Point mutations in an antibody Fv modelled against an Mrr domain-containing protein

The target is a restriction endonuclease type IV Mrr domain-containing protein from Rhodocyclaceae.

Target sequence (residues unprefixed): MLQDVERVWVVQCKSTGHFLSAELHMVRSLRLAGRAPDLECAIETGRIHFDQDFEVFSFFEPPDRVESVSHAKHF

Starting Fv (heavy chain H:, light chain L:, each numbered sequentially): VH: QVQLVQSGAEVKKPGSSVKVSCKASGYTFTTGGINWVRQAPGQGLEWMGWIRPSEDKTYYNPKFKGRVTITADKSTSTAYMELSSLRSEDTAVYYCARRQPPSGGLYWGQGTTVTVSS VL: DIVMTQSPDSLAVSLGERATINCRSSQSLLNIYGITWLEWYQQKPGQPPKLLIYKVSNRASGVPDRFSGSGSGTDFTLTISSLQAEDVAVYYCFHDSEDPYTFGGGTKVEIK

Predicted complex (target, then binder):
Amino acid sequence: MLQDVERVWVVQCKSTGHFLSAELHMVRSLRLAGRAPDLECAIETGRIHFDQDFEVFSFFEPPDRVESVSHAKHF
Amino acid sequence: QVQLVQSGAEVKKPGSSVKVSCKASGYTFTTGGINWVRQAPGQGLEWMGWIRPSEDKTYYNPKFKGRVTITADKSTSTAYMELSSLRSEDTAVYYCARRQPPSGGLYWGQGTTVTVSS
Amino acid sequence: DIVMTQSPDSLAVSLGERATINCRSSQSLLNIYGITWLEWYQQKPGQPPKLLIYKVSNRASGVPDRFSGSGSGTDFTLTISSLQAEDVAVYYCFHDSEDPYTFGGGTKVEIK
């Protein structure tokens, strides 16, 4: 049985290496980083919270509805 | 609703300092940053710097040559801008502003008039 | 520093006529993500600036559709298609593509 995956984007502070959570807290772990559905959302979130001091990147993971353990929340 | 409420007008002598406050409400203060912008009478807008309260990270326009200090007090949700060694050309309205979703554009406080005269 | 040059410095336009304001940046405002962080602000006497347009051409919430923005690279335009009395203000272009953030010098729009 193949599991669905989705591409998600996260926002990372350049100067500290910490991530922005969905609750808008600075977190050390990628696991706790807020997920954006596309590049534009991630960049807008990063700009609002970090001005220029951020990067965004993406990866694939199972959707929230397939959660069997605690997962980071979407923005 | 998001509000940025600034301290009242100030009259200062050359060579002194001024500290303007900006109290934020209607959102979690540690999310995002606070920008400071000034406007001399009849003149345009000039960006001074910003602070991100969550990490106490600041960034300054080098034009002010270290005369500006921006701070924040998380316990009162208040940002401060202090300008030292005041000159008559520092007479201006001083604004605080934050980026508002979804546009990401600046939402401004009401402004604080600082008058520097002998 | 990126210099933002607005023209004209002032503009007198009859009610219902078109007002056109130009802004030129000293270097391209297109970032590595393909986004141009160019904004337009309206400022009426005694008031703080108010966002009109973000990302070159997007109207902020509550902004009438007579306001439009256009341009790319280094050349940008704010257009008021049919000037109303309440549009008398000073208009500023703005970038935050790199530090320091800078505003254009402003364009004062008046009723002719």

All structures and effects on binding are computed predictions, not measurements.

(1) Mutating L:tyrosine 33 to arginine in CDR-L1 has a strongly negative predicted effect relative to the starting design, which is the first reference. L:Tyr33 packs against Ile43 and Val56, whereas the mutant cannot be placed reliably. A positive charge may be unwelcome beside these hydrophobic residues.

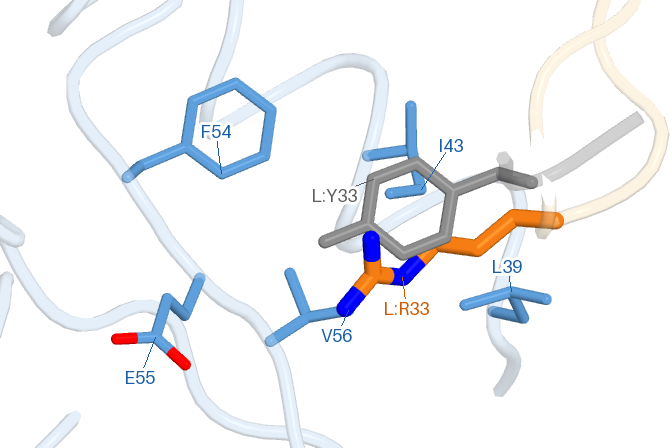
L:Tyr33 (old side chain, gray) to arginine (new, orange), with target residues Ile43, Glu55 and Val56 among those in blue. Here and below, any dashes link polar atoms that lie close in one sampled model; the text counts only contacts that most of the models share.

(2) For H:arginine 99 to glutamine in CDR-H3, the predicted effect is strongly negative. The arginine forms a salt bridge with Asp51 and lies against Arg47 despite their like charges. No dependable pose emerges with neutral glutamine, suggesting that the bridge outweighs the repulsion.

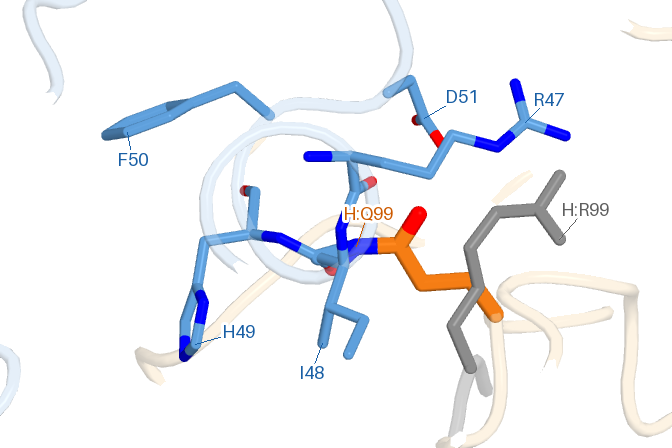
H:Arg99 to glutamine, with Arg47, Ile48 and Asp51.

(3) Changing L:tryptophan 37 to valine in CDR-L1 leaves predicted binding essentially unchanged. Valine keeps the packing on Arg47 but loses Ile43, as does L:Ile35. A new hydrogen bond from H:Asn35 to Asp51 and packing of L:Asp99 on Gln52 may compensate. The tryptophan is retained.

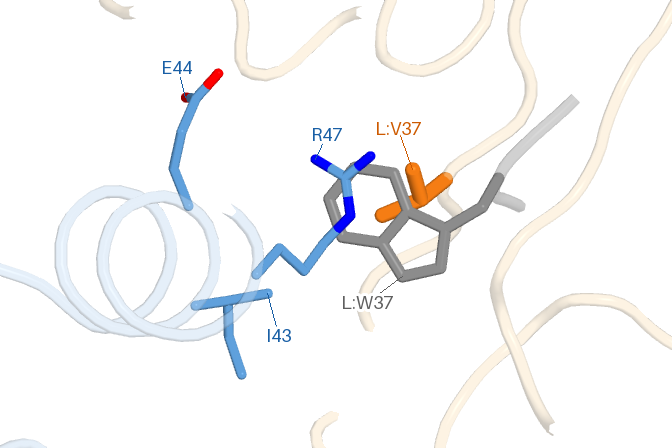
L:Trp37 to valine, with Ile43, Glu44 and Arg47.

(4) The predicted effect of L:aspartate 96 to serine, in CDR-L3, is neutral. Aspartate forms a salt bridge with Arg47 and a backbone hydrogen bond to Gln52, but sits near the like-charged Asp51. Serine hydrogen-bonds to Arg47 instead, plausibly trading the lost attraction for relief from repulsion. The reference stands.

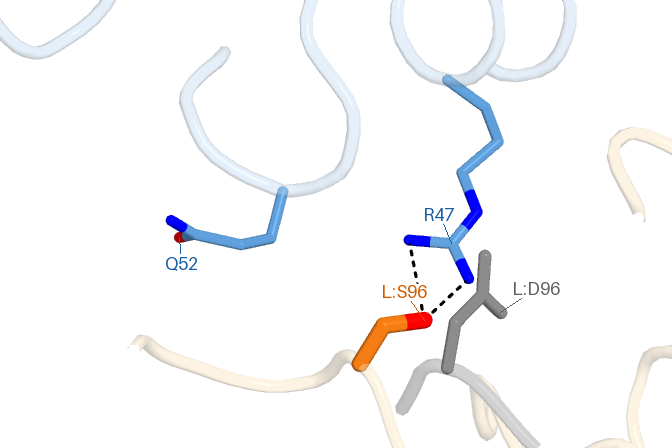
L:Asp96 to serine, with Arg47 and Gln52.

(5) Replacing L:tyrosine 33 with glutamine has a positive predicted effect. The residue leaves Ile43 and Val56 to pack on Glu55, while L:Trp37 gains Phe54 and H:Arg99 packs on Asp51. A neutral amide, able to donate and accept hydrogen bonds, may suit this target strand better than tyrosine or arginine. This mutant becomes the reference.

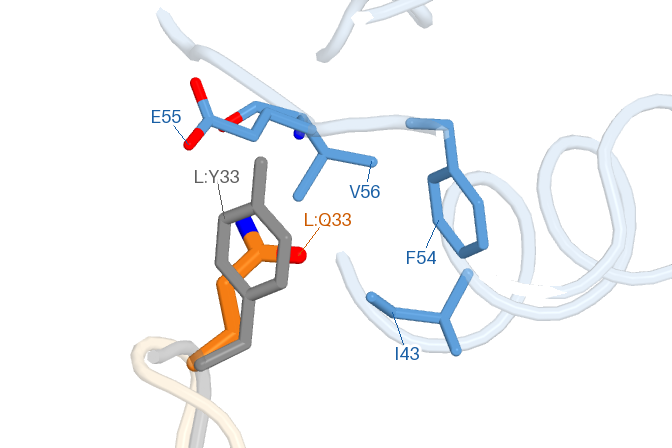
L:Tyr33 to glutamine, with Ile43, Phe54, Glu55 and Val56, the old binder laid onto the new pose.

(6) With H:glycine 32 to serine in CDR-H1, the predicted effect is strongly negative. The glycine backbone hydrogen-bonds to His49; serine instead packs on Ile48, and the bond passes to H:Thr31. L:Gln33 also loses Glu55 and L:Trp37 loses Phe54, so the added side chain may displace the Fv.

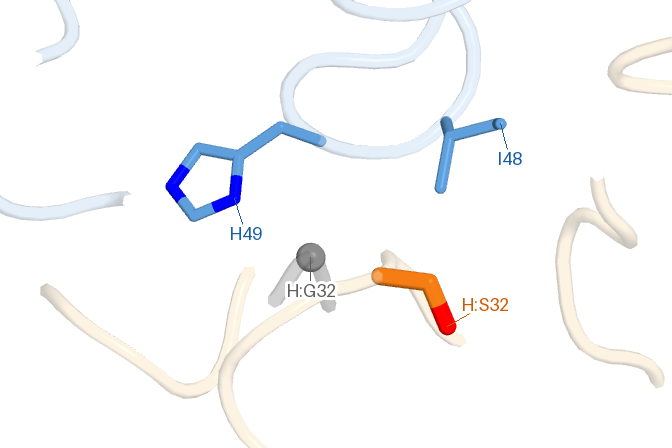
H:Gly32 to serine, with Ile48 and His49.

(7) Mutation of L:aspartate 96 to tyrosine gives a large negative predicted effect. The reference pairs this residue with Arg47, but the mutant has no trustworthy pose. Since uncharged serine was tolerated earlier, the bulk of the ring is a likelier cause than loss of charge.

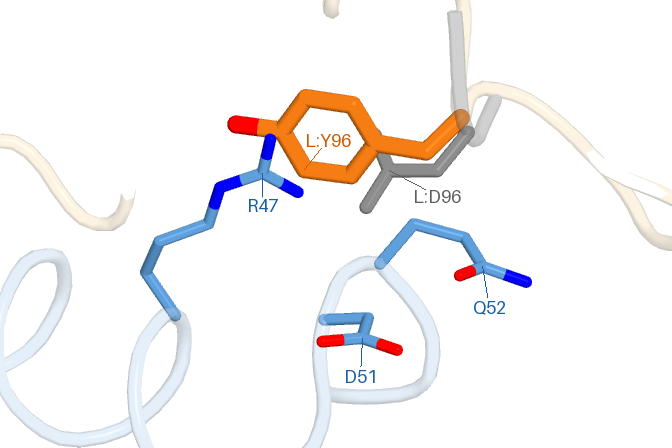
L:Asp96 to tyrosine, laid onto the earlier pose, with Arg47, Asp51 and Gln52.

(8) The predicted effect is strongly negative for H:arginine 99 to isoleucine. Arginine packs on Arg47 and Asp51 and neutralizes the latter, and without it the binding mode is uncertain. A short, branched hydrocarbon presumably offers neither the reach nor the charge that Asp51 needs.

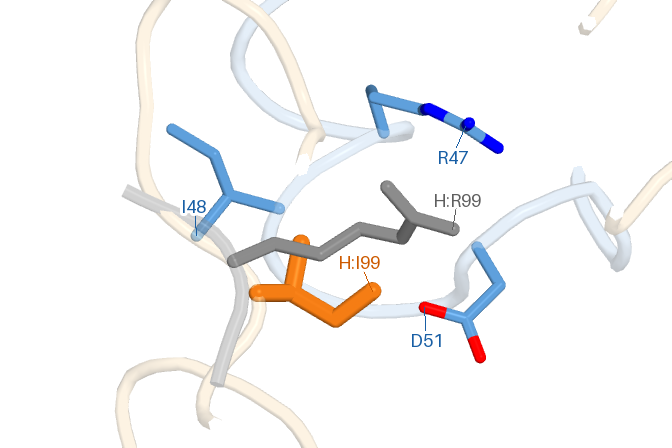
H:Arg99 to isoleucine, laid onto the earlier pose, with Arg47, Ile48 and Asp51.

(9) Substituting H:glycine 32 with alanine produces a markedly negative predicted effect. Alanine only grazes Ile48 and His49, and H:Thr31 again takes over the backbone bond to His49. H:Gly33 and H:Asn35 gain hydrogen bonds, but H:Pro101 loses its packing on Ile48 and L:Gln33 loses Glu55. Even a methyl group appears to be too much here.

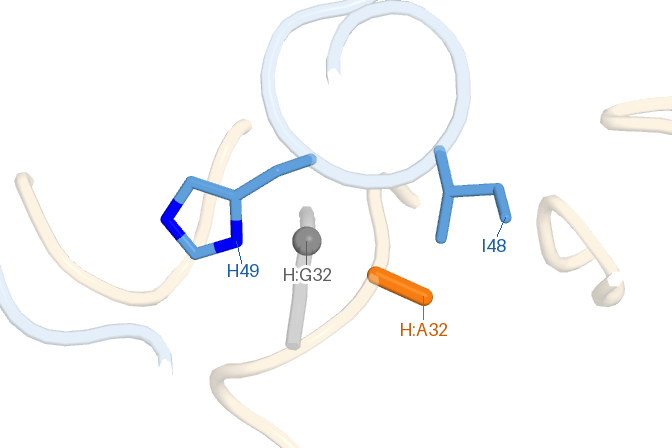
H:Gly32 to alanine, with Ile48 and His49.

(10) For L:tryptophan 37 to tyrosine, the model gives a strongly negative predicted effect. The indole covers Ile43, Arg47 and Phe54, while the mutant yields no reliable complex. Valine was tolerated before L:Gln33 was introduced, so smaller size alone is a poor explanation, and the contacts leave the cause open.

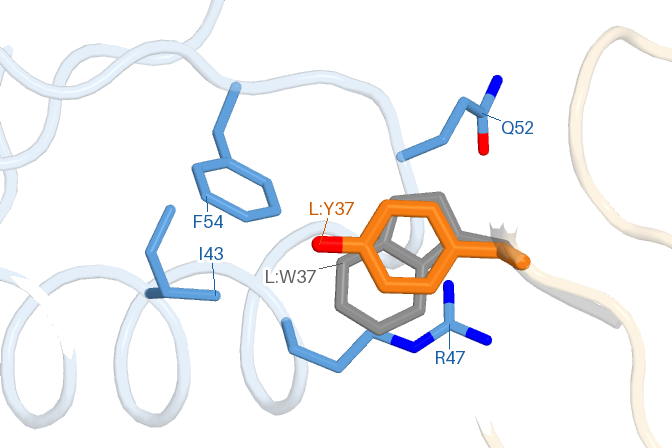
L:Trp37 to tyrosine, laid onto the earlier pose, with Ile43, Arg47, Gln52 and Phe54.

(11) Changing L:isoleucine 32 to lysine in CDR-L1 has a positive predicted effect. Both residues merely brush Glu55, so the contacts do not explain the gain, although longer-range attraction between lysine and glutamate is conceivable. The mutant, which also carries L:Gln33, becomes the reference.

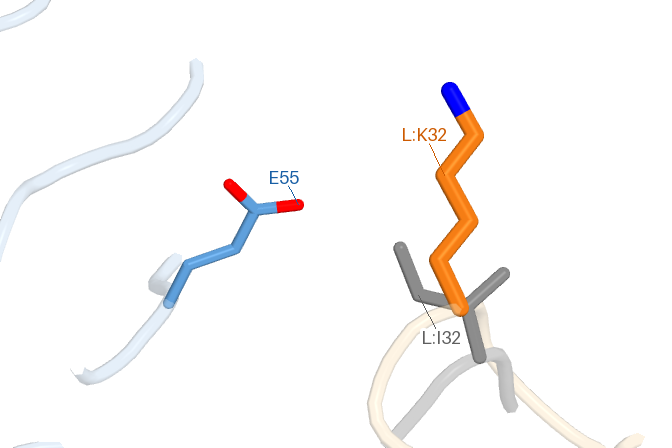
L:Ile32 to lysine, with Glu55.

(12) The predicted effect of H:glutamate 55 to aspartate, in CDR-H2, is negative. Both side chains pack on Met26, but their neighbors shift. H:Arg52 exchanges a hydrogen bond to the Phe50 backbone for one to Ser15, and H:Pro101 loses Ile48. H:Trp50 replaces H:Arg99 in packing on Asp51. With charge preserved, the shorter reach is the probable cause.

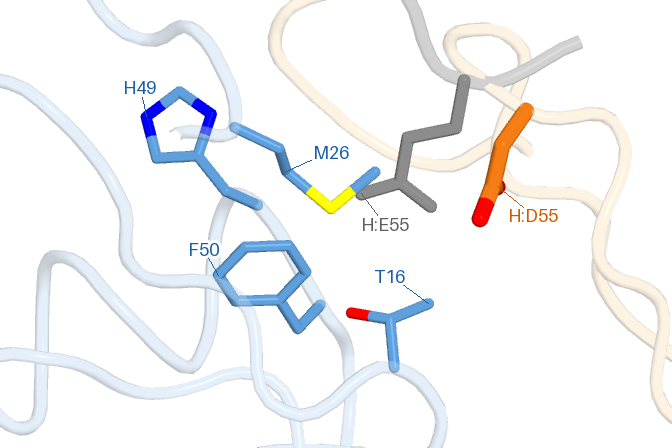
H:Glu55 to aspartate, with Met26, His49 and Phe50.

(13) Mutating H:arginine 99 to tyrosine has a severely negative predicted effect. The Asp51 salt bridge is no longer possible, and no convincing pose is found. Polar, aliphatic and aromatic replacements fare alike, pointing to a need for the long, positively charged side chain.

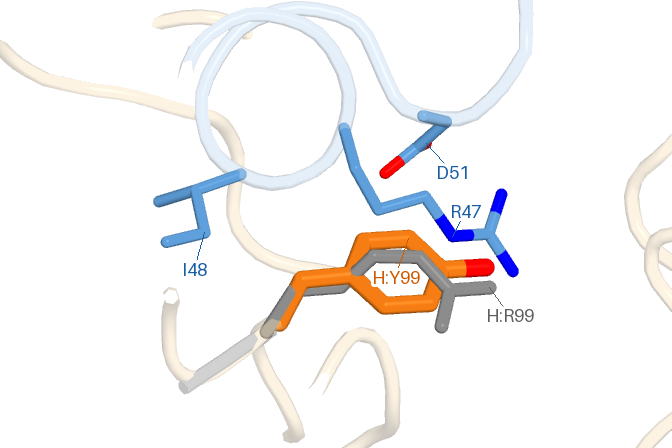
H:Arg99 to tyrosine, laid onto the earlier pose, with Arg47, Ile48 and Asp51.

(14) For H:threonine 31 to tryptophan in CDR-H1, the predicted effect is positive. Threonine packs only on Leu24, whereas tryptophan also covers Thr45, Ile48 and His49 and hydrogen-bonds to the Thr45 backbone. H:Gly32, H:Arg52 and H:Glu55 gain hydrogen bonds to His49, although H:Arg52 gives up its Asp53 salt bridge and its bond to Phe50. The broad indole probably buries surface that threonine cannot reach. This mutant becomes the reference.

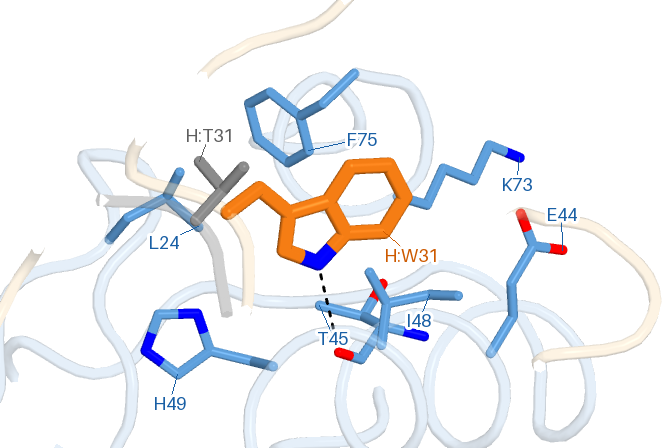
H:Thr31 to tryptophan, with Leu24, Thr45, Ile48 and His49.

(15) Changing L:aspartate 99 to glycine in CDR-L3 has no appreciable predicted effect. Aspartate scarcely reaches Gln52 and glycine makes no persistent contact, consistent with a peripheral position. The reference is kept.

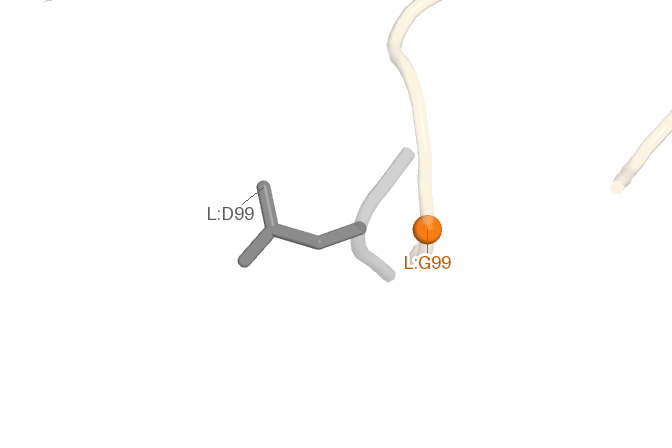
L:Asp99 to glycine, with no target residue close enough to be drawn.

The best design combines L:Gln33, L:Lys32 and H:Trp31. Its interface is modelled with confidence, and its predicted binding is far better than that of the starting Fv.

Final sequence: VH: QVQLVQSGAEVKKPGSSVKVSCKASGYTFTWGGINWVRQAPGQGLEWMGWIRPSEDKTYYNPKFKGRVTITADKSTSTAYMELSSLRSEDTAVYYCARRQPPSGGLYWGQGTTVTVSS VL: DIVMTQSPDSLAVSLGERATINCRSSQSLLNKQGITWLEWYQQKPGQPPKLLIYKVSNRASGVPDRFSGSGSGTDFTLTISSLQAEDVAVYYCFHDSEDPYTFGGGTKVEIK

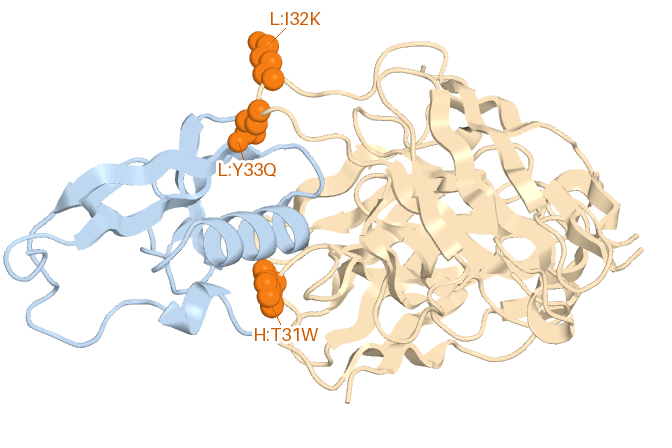
The final complex, with the target pale blue, the Fv pale orange and the mutated side chains as orange spheres.

The predictions favor a binder centered on the target stretch from Arg47 to Asp51. Asp51 calls for arginine at H:99, supported by a hydrogen bond from L:Tyr101. Arg47 pairs with L:Glu39 and L:Asp96, although serine can replace the latter, and packs against L:Trp37. Around Leu24, Ile48 and His49, the favored arrangement is tryptophan at H:31 beside glycine at H:32, with the longer glutamate at H:55 reaching His49. The Phe54 to Val56 strand prefers glutamine at L:33, which hydrogen-bonds to its backbone in the final model, and lysine over isoleucine at L:32. The predictions argue against serine or alanine at H:32, uncharged residues at H:99, aspartate at H:55, arginine at L:33, and tyrosine at L:37 or L:96.